# Mutations in a nanobody designed against a lipocalin-like protein

The nanobody covered a patch of strands and neighboring loops, rich in aromatic and aliphatic side chains, on a lipocalin-like domain-containing protein from Cyclobacteriaceae. All structures and binding outcomes described here were computed rather than measured.

Target sequence: MELLEGQFPLGVWTDLRYEQEALVLNRSEELKKNTMGYVFKANGTLIVRDLAGWCGTPPIITDDYSGKWRLQGNILKIERQYWGGSFIQQWEILEAGSQQATIKLIESESRN

Starting nanobody: EVQLVESGGGLVQAGGSLRLSCVASGITLSSVAMAWYRQPPGNERDWVATIALLRTFYADSVKGRFTVSRDNAKNTLYLQMNSLEPEDTATYYCWDYDEKIWGQGTLVTVSS

In silico complex, binder last:
Amino acid sequence: MELLEGQFPLGVWTDLRYEQEALVLNRSEELKKNTMGYVFKANGTLIVRDLAGWCGTPPIITDDYSGKWRLQGNILKIERQYWGGSFIQQWEILEAGSQQATIKLIESESRN
Amino acid sequence: EVQLVESGGGLVQAGGSLRLSCVASGITLSSVAMAWYRQPPGNERDWVATIALLRTFYADSVKGRFTVSRDNAKNTLYLQMNSLEPEDTATYYCWDYDEKIWGQGTLVTVSS
């Protein structure tokens, strides 16, 4: 089943917060400055705004990294870059509304 | 009030181990990225380790010896420090990237 425009994960998702072991994401019009977030594109690519990871002390410094995604059932597989290489994560979609989604991180694996 | 409280510091001989804890109070530990920093006597605060979305990152000086982890159910961030060296002597601070707050610090002294 192909995703329709406006369905999670398509679009921009920011304001990532844990609720226990679940991760909550909120839809936004655009990525926010110095804030982690994801842009999932219909062609299976993504942009992620993430911490640069090598900054010695705050303030928070972010950068944008590229990646790929695909959805198989309720499992969203993400393969993306970060400041030190690349990795894969699998997200189990627990709840997906038009403005808020809840996922469970079920696997994370480094590729470097 | 909202605060992070570190504990577990103390005096230890070189080669020893300590586990530091950082407990959030007044808030739920919901931030997706948390870090440990340290300030050696008479020096600037240096980055030690970061945990973000199940990924961990370490300063070169502590790789293989230190492990950062978190337990959201206990509202706690941990730093396991093994094979301690005199140069690890410092006040250790936890940092919450989303709330932008520091803990008060816990002193670790490693004697030769």

Numbering is sequential along each chain and follows no antibody scheme. In the starting model, CDR1 lay along target L16, R17 and Y18, while CDR2 covered target L23, M36, Y82, W83, F87 and L105. CDR3 reached target L51 and I60 and formed salt bridges with R17. Each step mutated the working design, the best nanobody up to that point.

## Step 1: A52V

A52V, in CDR2, was predicted to boost binding. Alanine had made no lasting contact, whereas valine reached target M36, probably filling a small hydrophobic gap. The mutation entered the working design.

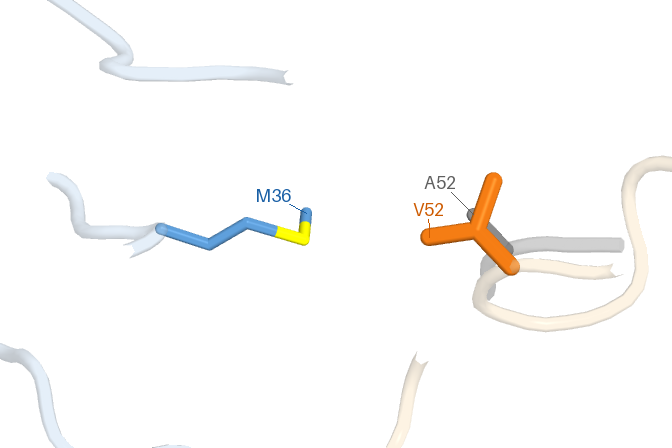
A52V beside target M36, with the old side chain in gray, the new one in orange and the target in blue. Each close-up shows one of several predicted models, with close polar atoms joined by dashes; some don't hold up in repeat predictions, and the text doesn't count them.

## Step 2: S30T and F57K

The pairing of S30T in CDR1 with F57K in CDR2 came out behind in the prediction and was dropped. Threonine preserved serine's contact with target R17 and its backbone hydrogen bond to Y18. Lysine stayed against target W83 but exchanged Y82 for W54. Lost aromatic packing may have been the cost, although the mutations were not separated.

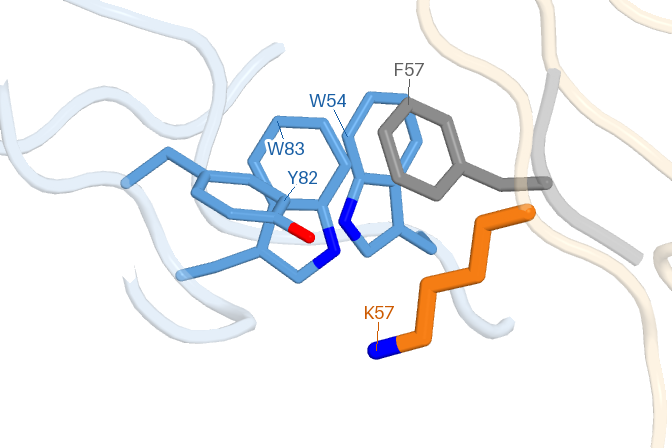
F57K with target W54, Y82 and W83.

## Step 3: L54V and F57W

L54V and F57W, both in CDR2, left predicted binding about the same and were not kept. Valine met target L105 as leucine had, and tryptophan added target W54 to the contacts with Y82 and W83. The extra contact brought no net benefit.

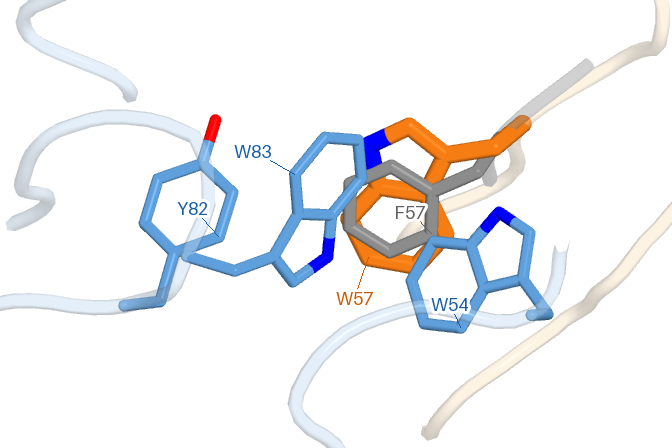
F57W with target W54, Y82 and W83.

## Step 4: V32P and E99P

With V32P in CDR1 and E99P in CDR3, the prediction was essentially level, and the working design stood. Binder P32 lay against target L16 and M36, where valine had touched L16, R17 and Y18. E99P removed a salt bridge to target R17, suggesting that this bridge was dispensable or its loss was offset.

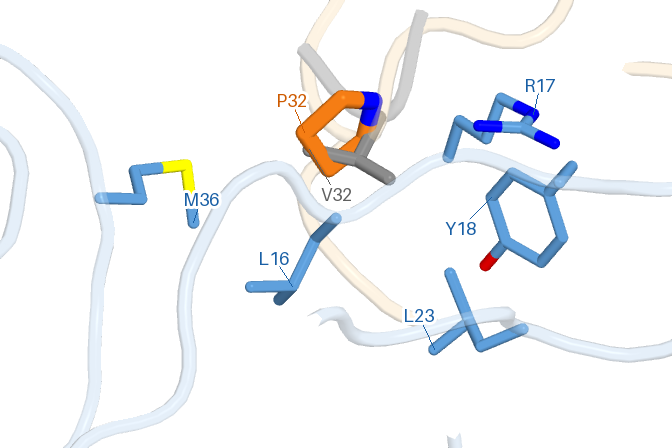
V32P with target L16, R17, Y18 and M36.

## Step 5: L53R, R55D and E99Y

Together, L53R and R55D in CDR2 and E99Y in CDR3 were predicted to destabilize the complex severely and were discarded. Binder R53 gave up leucine's contact with target L23 and brought a positive charge near target R80, a plausible source of repulsion. Aspartate kept target F87 and hydrogen-bonded to S108 but lost Y82. Tyrosine only grazed target R17, the former salt-bridge partner.

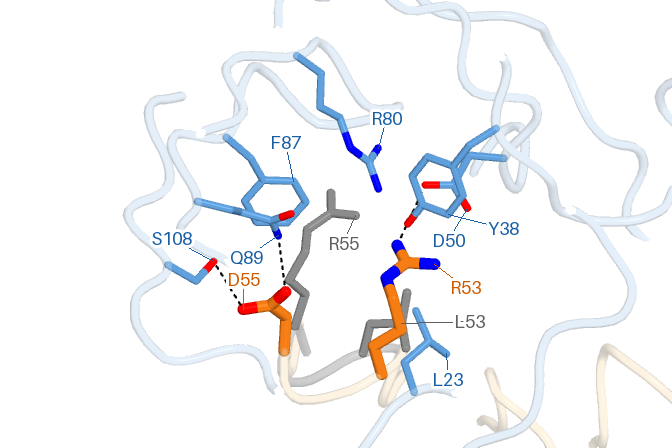
L53R and R55D with target L23, R80, F87 and S108.

## Step 6: S30T, R55I and F57K

S30T in CDR1, combined with R55I and F57K in CDR2, came out ahead in the prediction, and all three were carried forward. Isoleucine added target W54 to arginine's contacts with Y82 and F87. Lysine met target W54, Y82, W83 and G84, and threonine rested on target Y18. Binder W47 and T50 also gained hydrogen bonds to the backbone of target W54.

Only R55I distinguished this variant from step 2, so it accounted for the reversal. A compact hydrophobic side chain probably let the target's W54 loop settle against the nanobody.

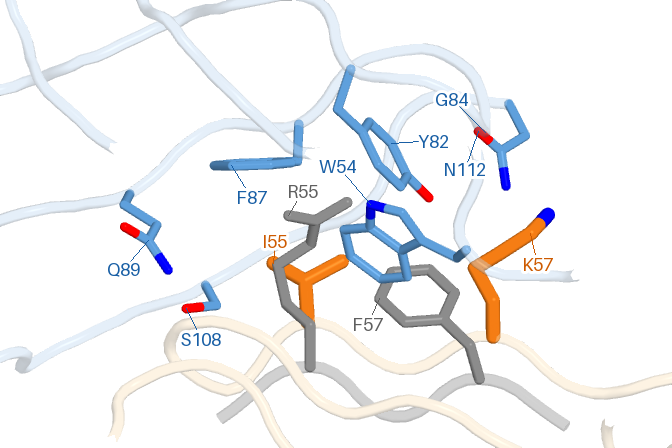
R55I and F57K with target W54, Y82, G84 and F87.

## Step 7: Y97W

Y97W, in CDR3, made no appreciable difference to predicted binding and was not adopted. Tryptophan covered target L51 and I60 as tyrosine had, but lacked its hydrogen bond to the target W54 backbone. Aromatic bulk seemed to matter more here than that bond.

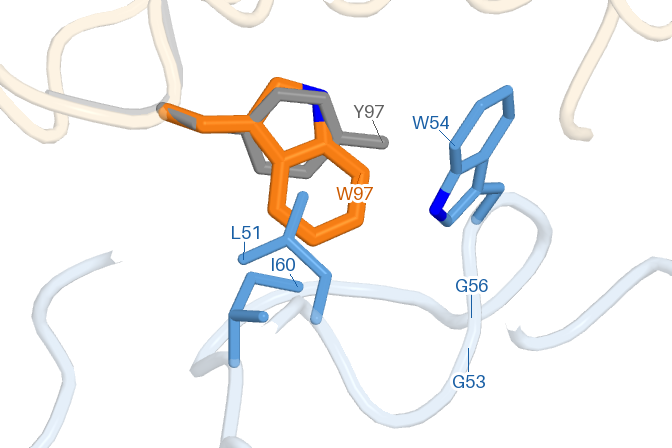
Y97W with target L51, W54 and I60.

## Step 8: I55P

The CDR2 mutation I55P was predicted to diminish binding sharply and was rejected. Proline retained target F87 but lost W54 and Y82, and binder W47 and T50 lost their hydrogen bonds to target W54. Its ring was probably too short or too constraining to support that loop.

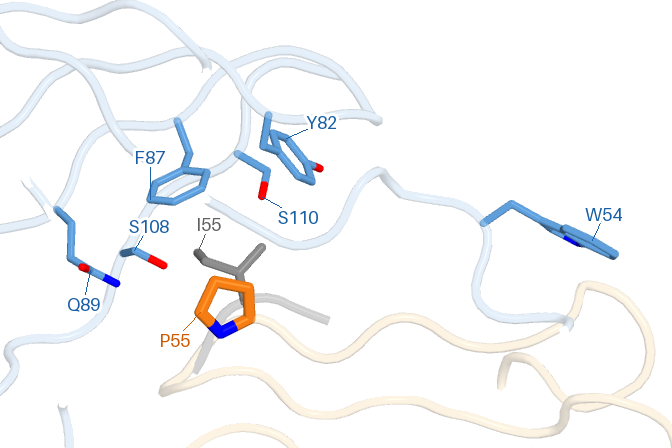
I55P with target W54, Y82 and F87.

## Step 9: A33Q, I55R and K57I

A variant carrying A33Q in CDR1 and I55R and K57I in CDR2 fell far behind in the prediction and was set aside. Glutamine, like alanine, made only glancing contact. Arginine formed a salt bridge with target D50, but approached the like charge of R80 and lost W54 and Y82. Binder I57 held only target W83, and the hydrogen bonds from binder W47 and T50 again disappeared.

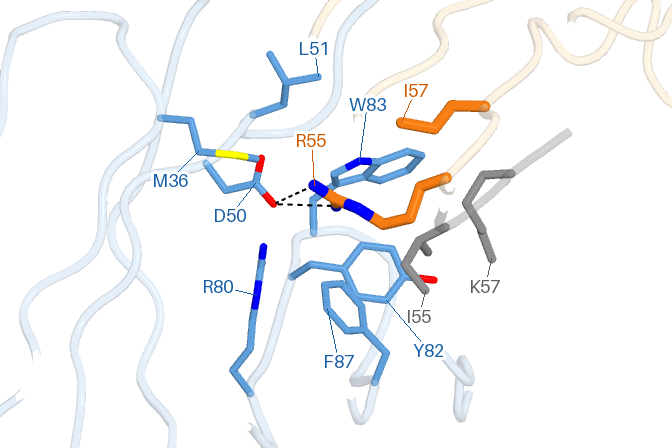
I55R and K57I with target D50, R80, Y82, W83 and F87.

## Step 10: L53Y

L53Y, in CDR2, was predicted to destabilize the complex greatly, so leucine stayed. Tyrosine reached target L16 and F87 and hydrogen-bonded to Y38, but gave up M36 and the backbone hydrogen bond to Q89. Binder V52 also lost target M36. The larger ring may have shifted CDR2 out of a site that fitted leucine.

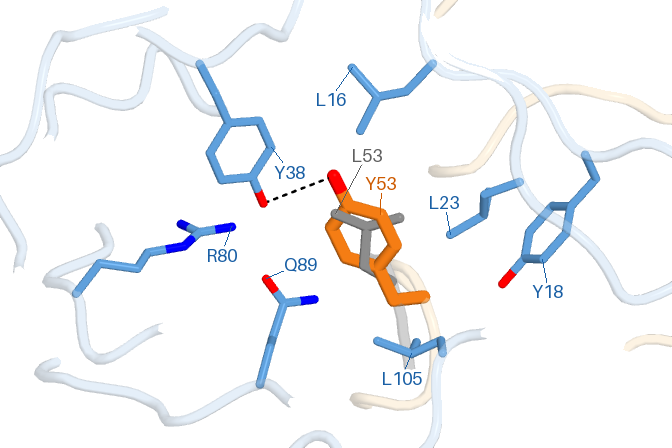
L53Y with target L16, L23, Y38, Q89 and L105.

## Step 11: T30F and K57W

Introducing T30F in CDR1 and K57W in CDR2 was predicted to diminish binding strongly, and neither was retained. Phenylalanine kept the backbone hydrogen bond to target Y18 but not the packing against it. Tryptophan held target Y82 and W83 while losing W54 and G84. Hydrogen bonds from binder W47 and T50 to target W54, and from binder L53 to target Q89, were also lost, suggesting that the added bulk disturbed the wider fit.

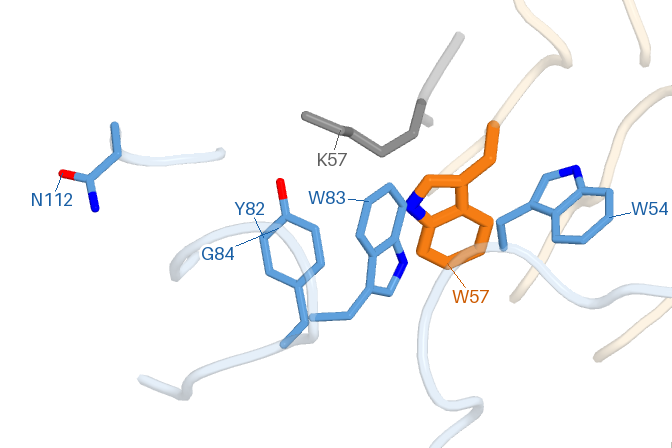
K57W with target W54, Y82, W83 and G84.

## Step 12: T30D, S31D and L53W

T30D and S31D in CDR1, made with L53W in CDR2, came out far behind in the prediction and were discarded. Previously, binder T30 and, marginally, S31 had met target Y18, and L53 had sat among target L23, M36 and L105. The variant could not be placed reliably on the target, so no new contacts could explain the result.

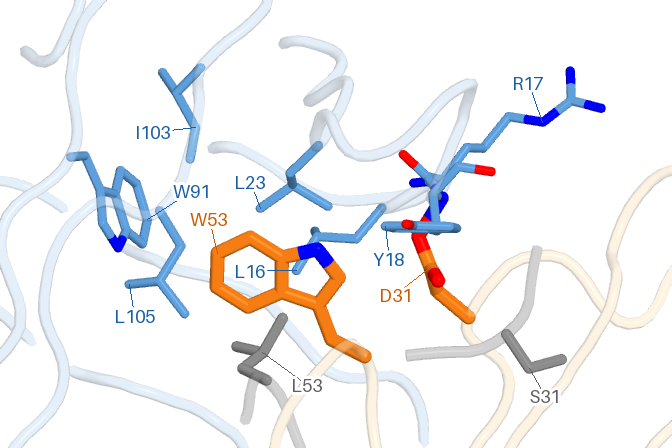
L53W and S31D with target Y18, L23 and L105.

## Step 13: V32A

V32A, in CDR1, was predicted to diminish binding, and valine remained. It had rested against target L16, R17 and Y18, whereas alanine merely brushed L16 and Y18. The smaller side chain probably left this patch underfilled.

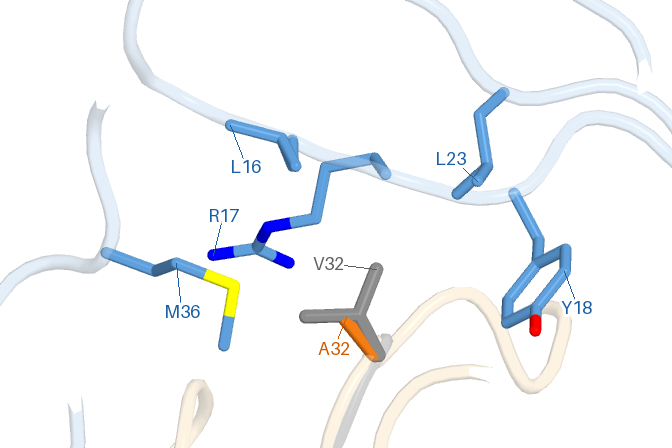
V32A with target L16, R17 and Y18.

## Step 14: I27M and Y58S

I27M in CDR1 and Y58S in CDR2 were jointly predicted to stabilize the complex, and both joined the working design. Neither position made persistent contact with the target before or after. The contacts therefore did not explain the gain, and neither mutation could be credited alone.

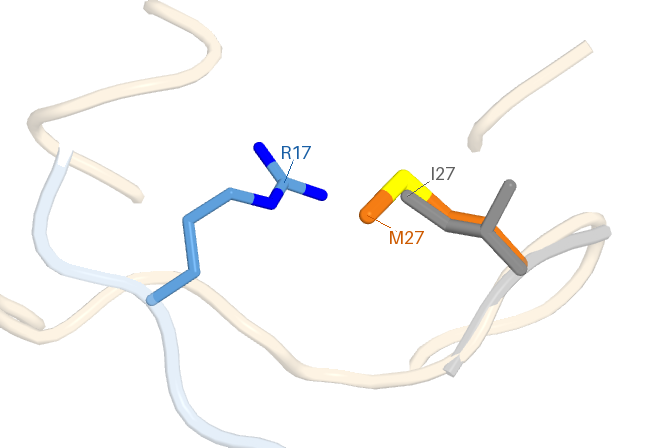
I27M with target R17.

## Step 15: I55R

On its own, the CDR2 reversion I55R was predicted to destabilize the complex severely, and isoleucine was kept. As in step 9, arginine paired with target D50, sat near R80 and lost W54 and Y82. Binder W47 and V52 also lost interactions with target W54. The salt bridge apparently could not repay the lost packing and the nearby like charge.

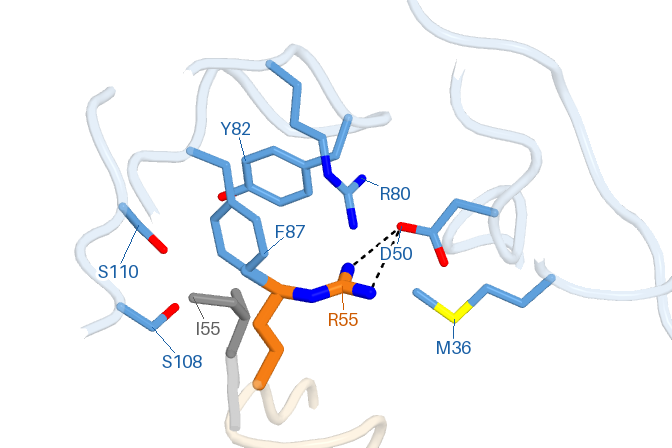
I55R with target D50, R80, Y82 and F87.

## Step 16: T50Y, V52L and K100F

The combination of T50Y and V52L in CDR2 with K100F in CDR3 came out far behind in the prediction and was dropped. Tyrosine met target Y82 and W83 in place of threonine's packing and hydrogen bond with target W54. Leucine kept only target M36, and phenylalanine lost lysine's faint contact with target I60. Binder W47 and K57 lost interactions with target W54 too, suggesting a displaced loop.

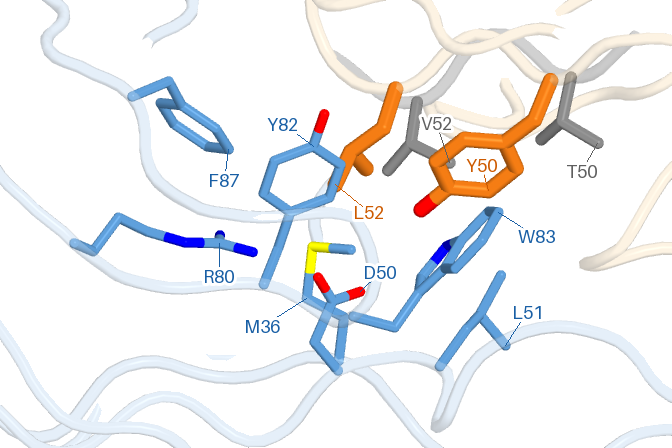
V52L and T50Y with target M36, Y82 and W83.

## Step 17: V52L

V52L alone, in CDR2, left predicted binding about level, and valine stayed. Leucine kept target M36 and W54 and added L51, while binder Y97 lost its hydrogen bond to target W54. This tolerance implied that the loss in step 16 required another mutation, most plausibly T50Y.

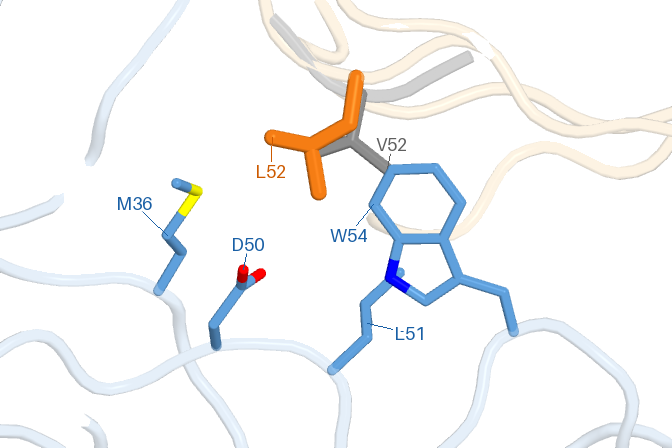
V52L with target M36, L51 and W54.

## Step 18: T50F and L54F

The CDR2 mutations T50F and L54F were predicted to diminish binding greatly and were rejected. Binder F54 kept leucine's contact with target L105. Binder F50 touched target L51 and W83 but had no hydroxyl to offer the target W54 backbone, and binder W47 lost its bond there as well. The resemblance to step 16 pointed to an aromatic residue at binder position 50, though none was tested alone.

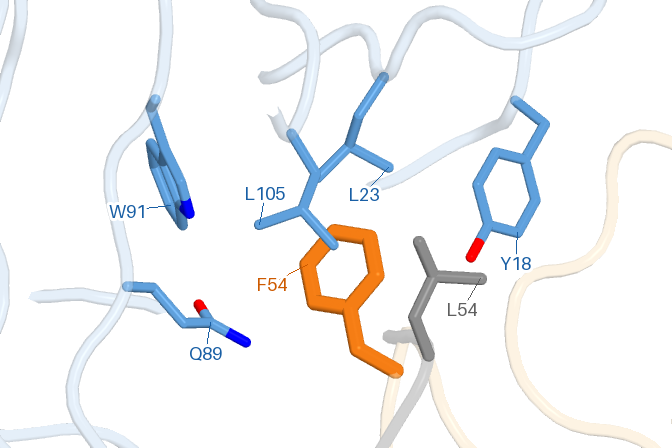
L54F with target L23, Q89 and L105.

## Step 19: S31G and Y97A

S31G in CDR1 and Y97A in CDR3 put the variant far behind in the prediction, leaving the working design unchanged. Glycine skimmed target Y18 much as serine had. Alanine lost tyrosine's firm contact with target L51 and I60 and its hydrogen bond to target W54, and binder W47, V52 and K57 lost interactions with that same tryptophan. Removal of the ring was the likelier cause, although it was not isolated.

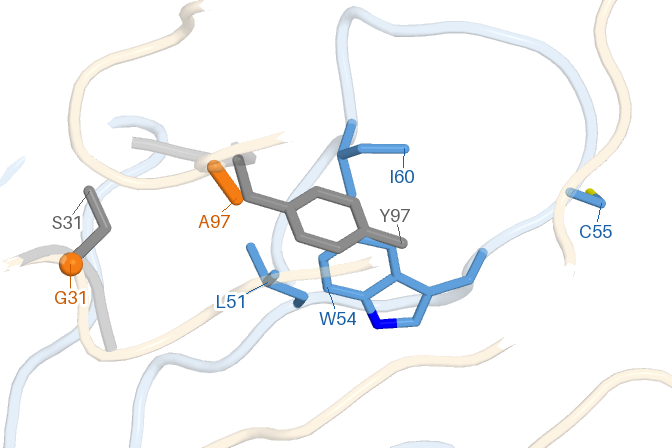
Y97A and S31G with target L51, W54, C55 and I60.

## The design carrying I27M, S30T, A52V, R55I, F57K and Y58S

The best design overall was the one from step 14. It came out far ahead of the starting nanobody in the prediction, and its interface was modelled with confidence.

Final nanobody: EVQLVESGGGLVQAGGSLRLSCVASGMTLTSVAMAWYRQPPGNERDWVATIVLLITKSADSVKGRFTVSRDNAKNTLYLQMNSLEPEDTATYYCWDYDEKIWGQGTLVTVSS

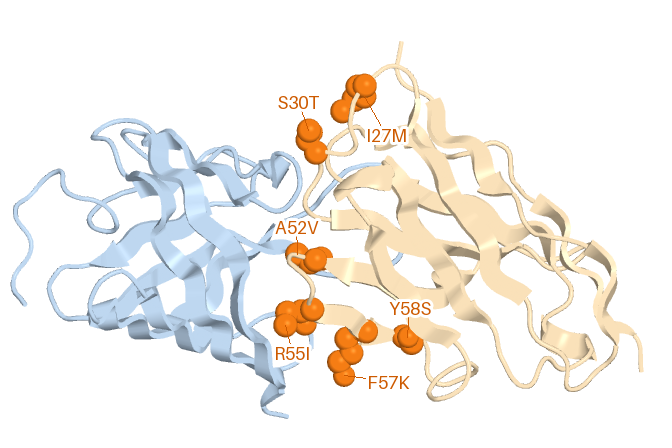
The whole final complex, with the target in pale blue, the nanobody in pale orange and the side chains that differ from the start as orange spheres.

## What the target asked of a binder

The predictions favored a binder that held the target's W54 loop with both hydrophobic packing and hydrogen bonds to its backbone. Binder position 55 gave the clearest evidence: isoleucine, set against target W54, Y82 and F87, fared far better than arginine or proline. Framework W47, a small hydroxyl-bearing T50 and Y97 supplied the hydrogen bonds. Binder position 97 appeared to need an aromatic ring over target L51 and I60, with tyrosine and tryptophan both serving. Binder K57 lay against target W54 and W83, but was part of a gain only alongside I55.

Elsewhere, the predictions favored medium-sized aliphatic side chains on the binder: valine or leucine at 52 against target M36, leucine at 53 near target L23, and valine rather than alanine at 32. In CDR1, binder T30 maintained the backbone pairing with target Y18.

They disfavored charged residues at binder positions 53 and 55, particularly arginine near target R80, and aromatic residues at 50 and 53, although several of these were tried only in combination. A new salt bridge or extra aromatic contact did not rescue predicted binding when the hold on the target's W54 loop was loosened.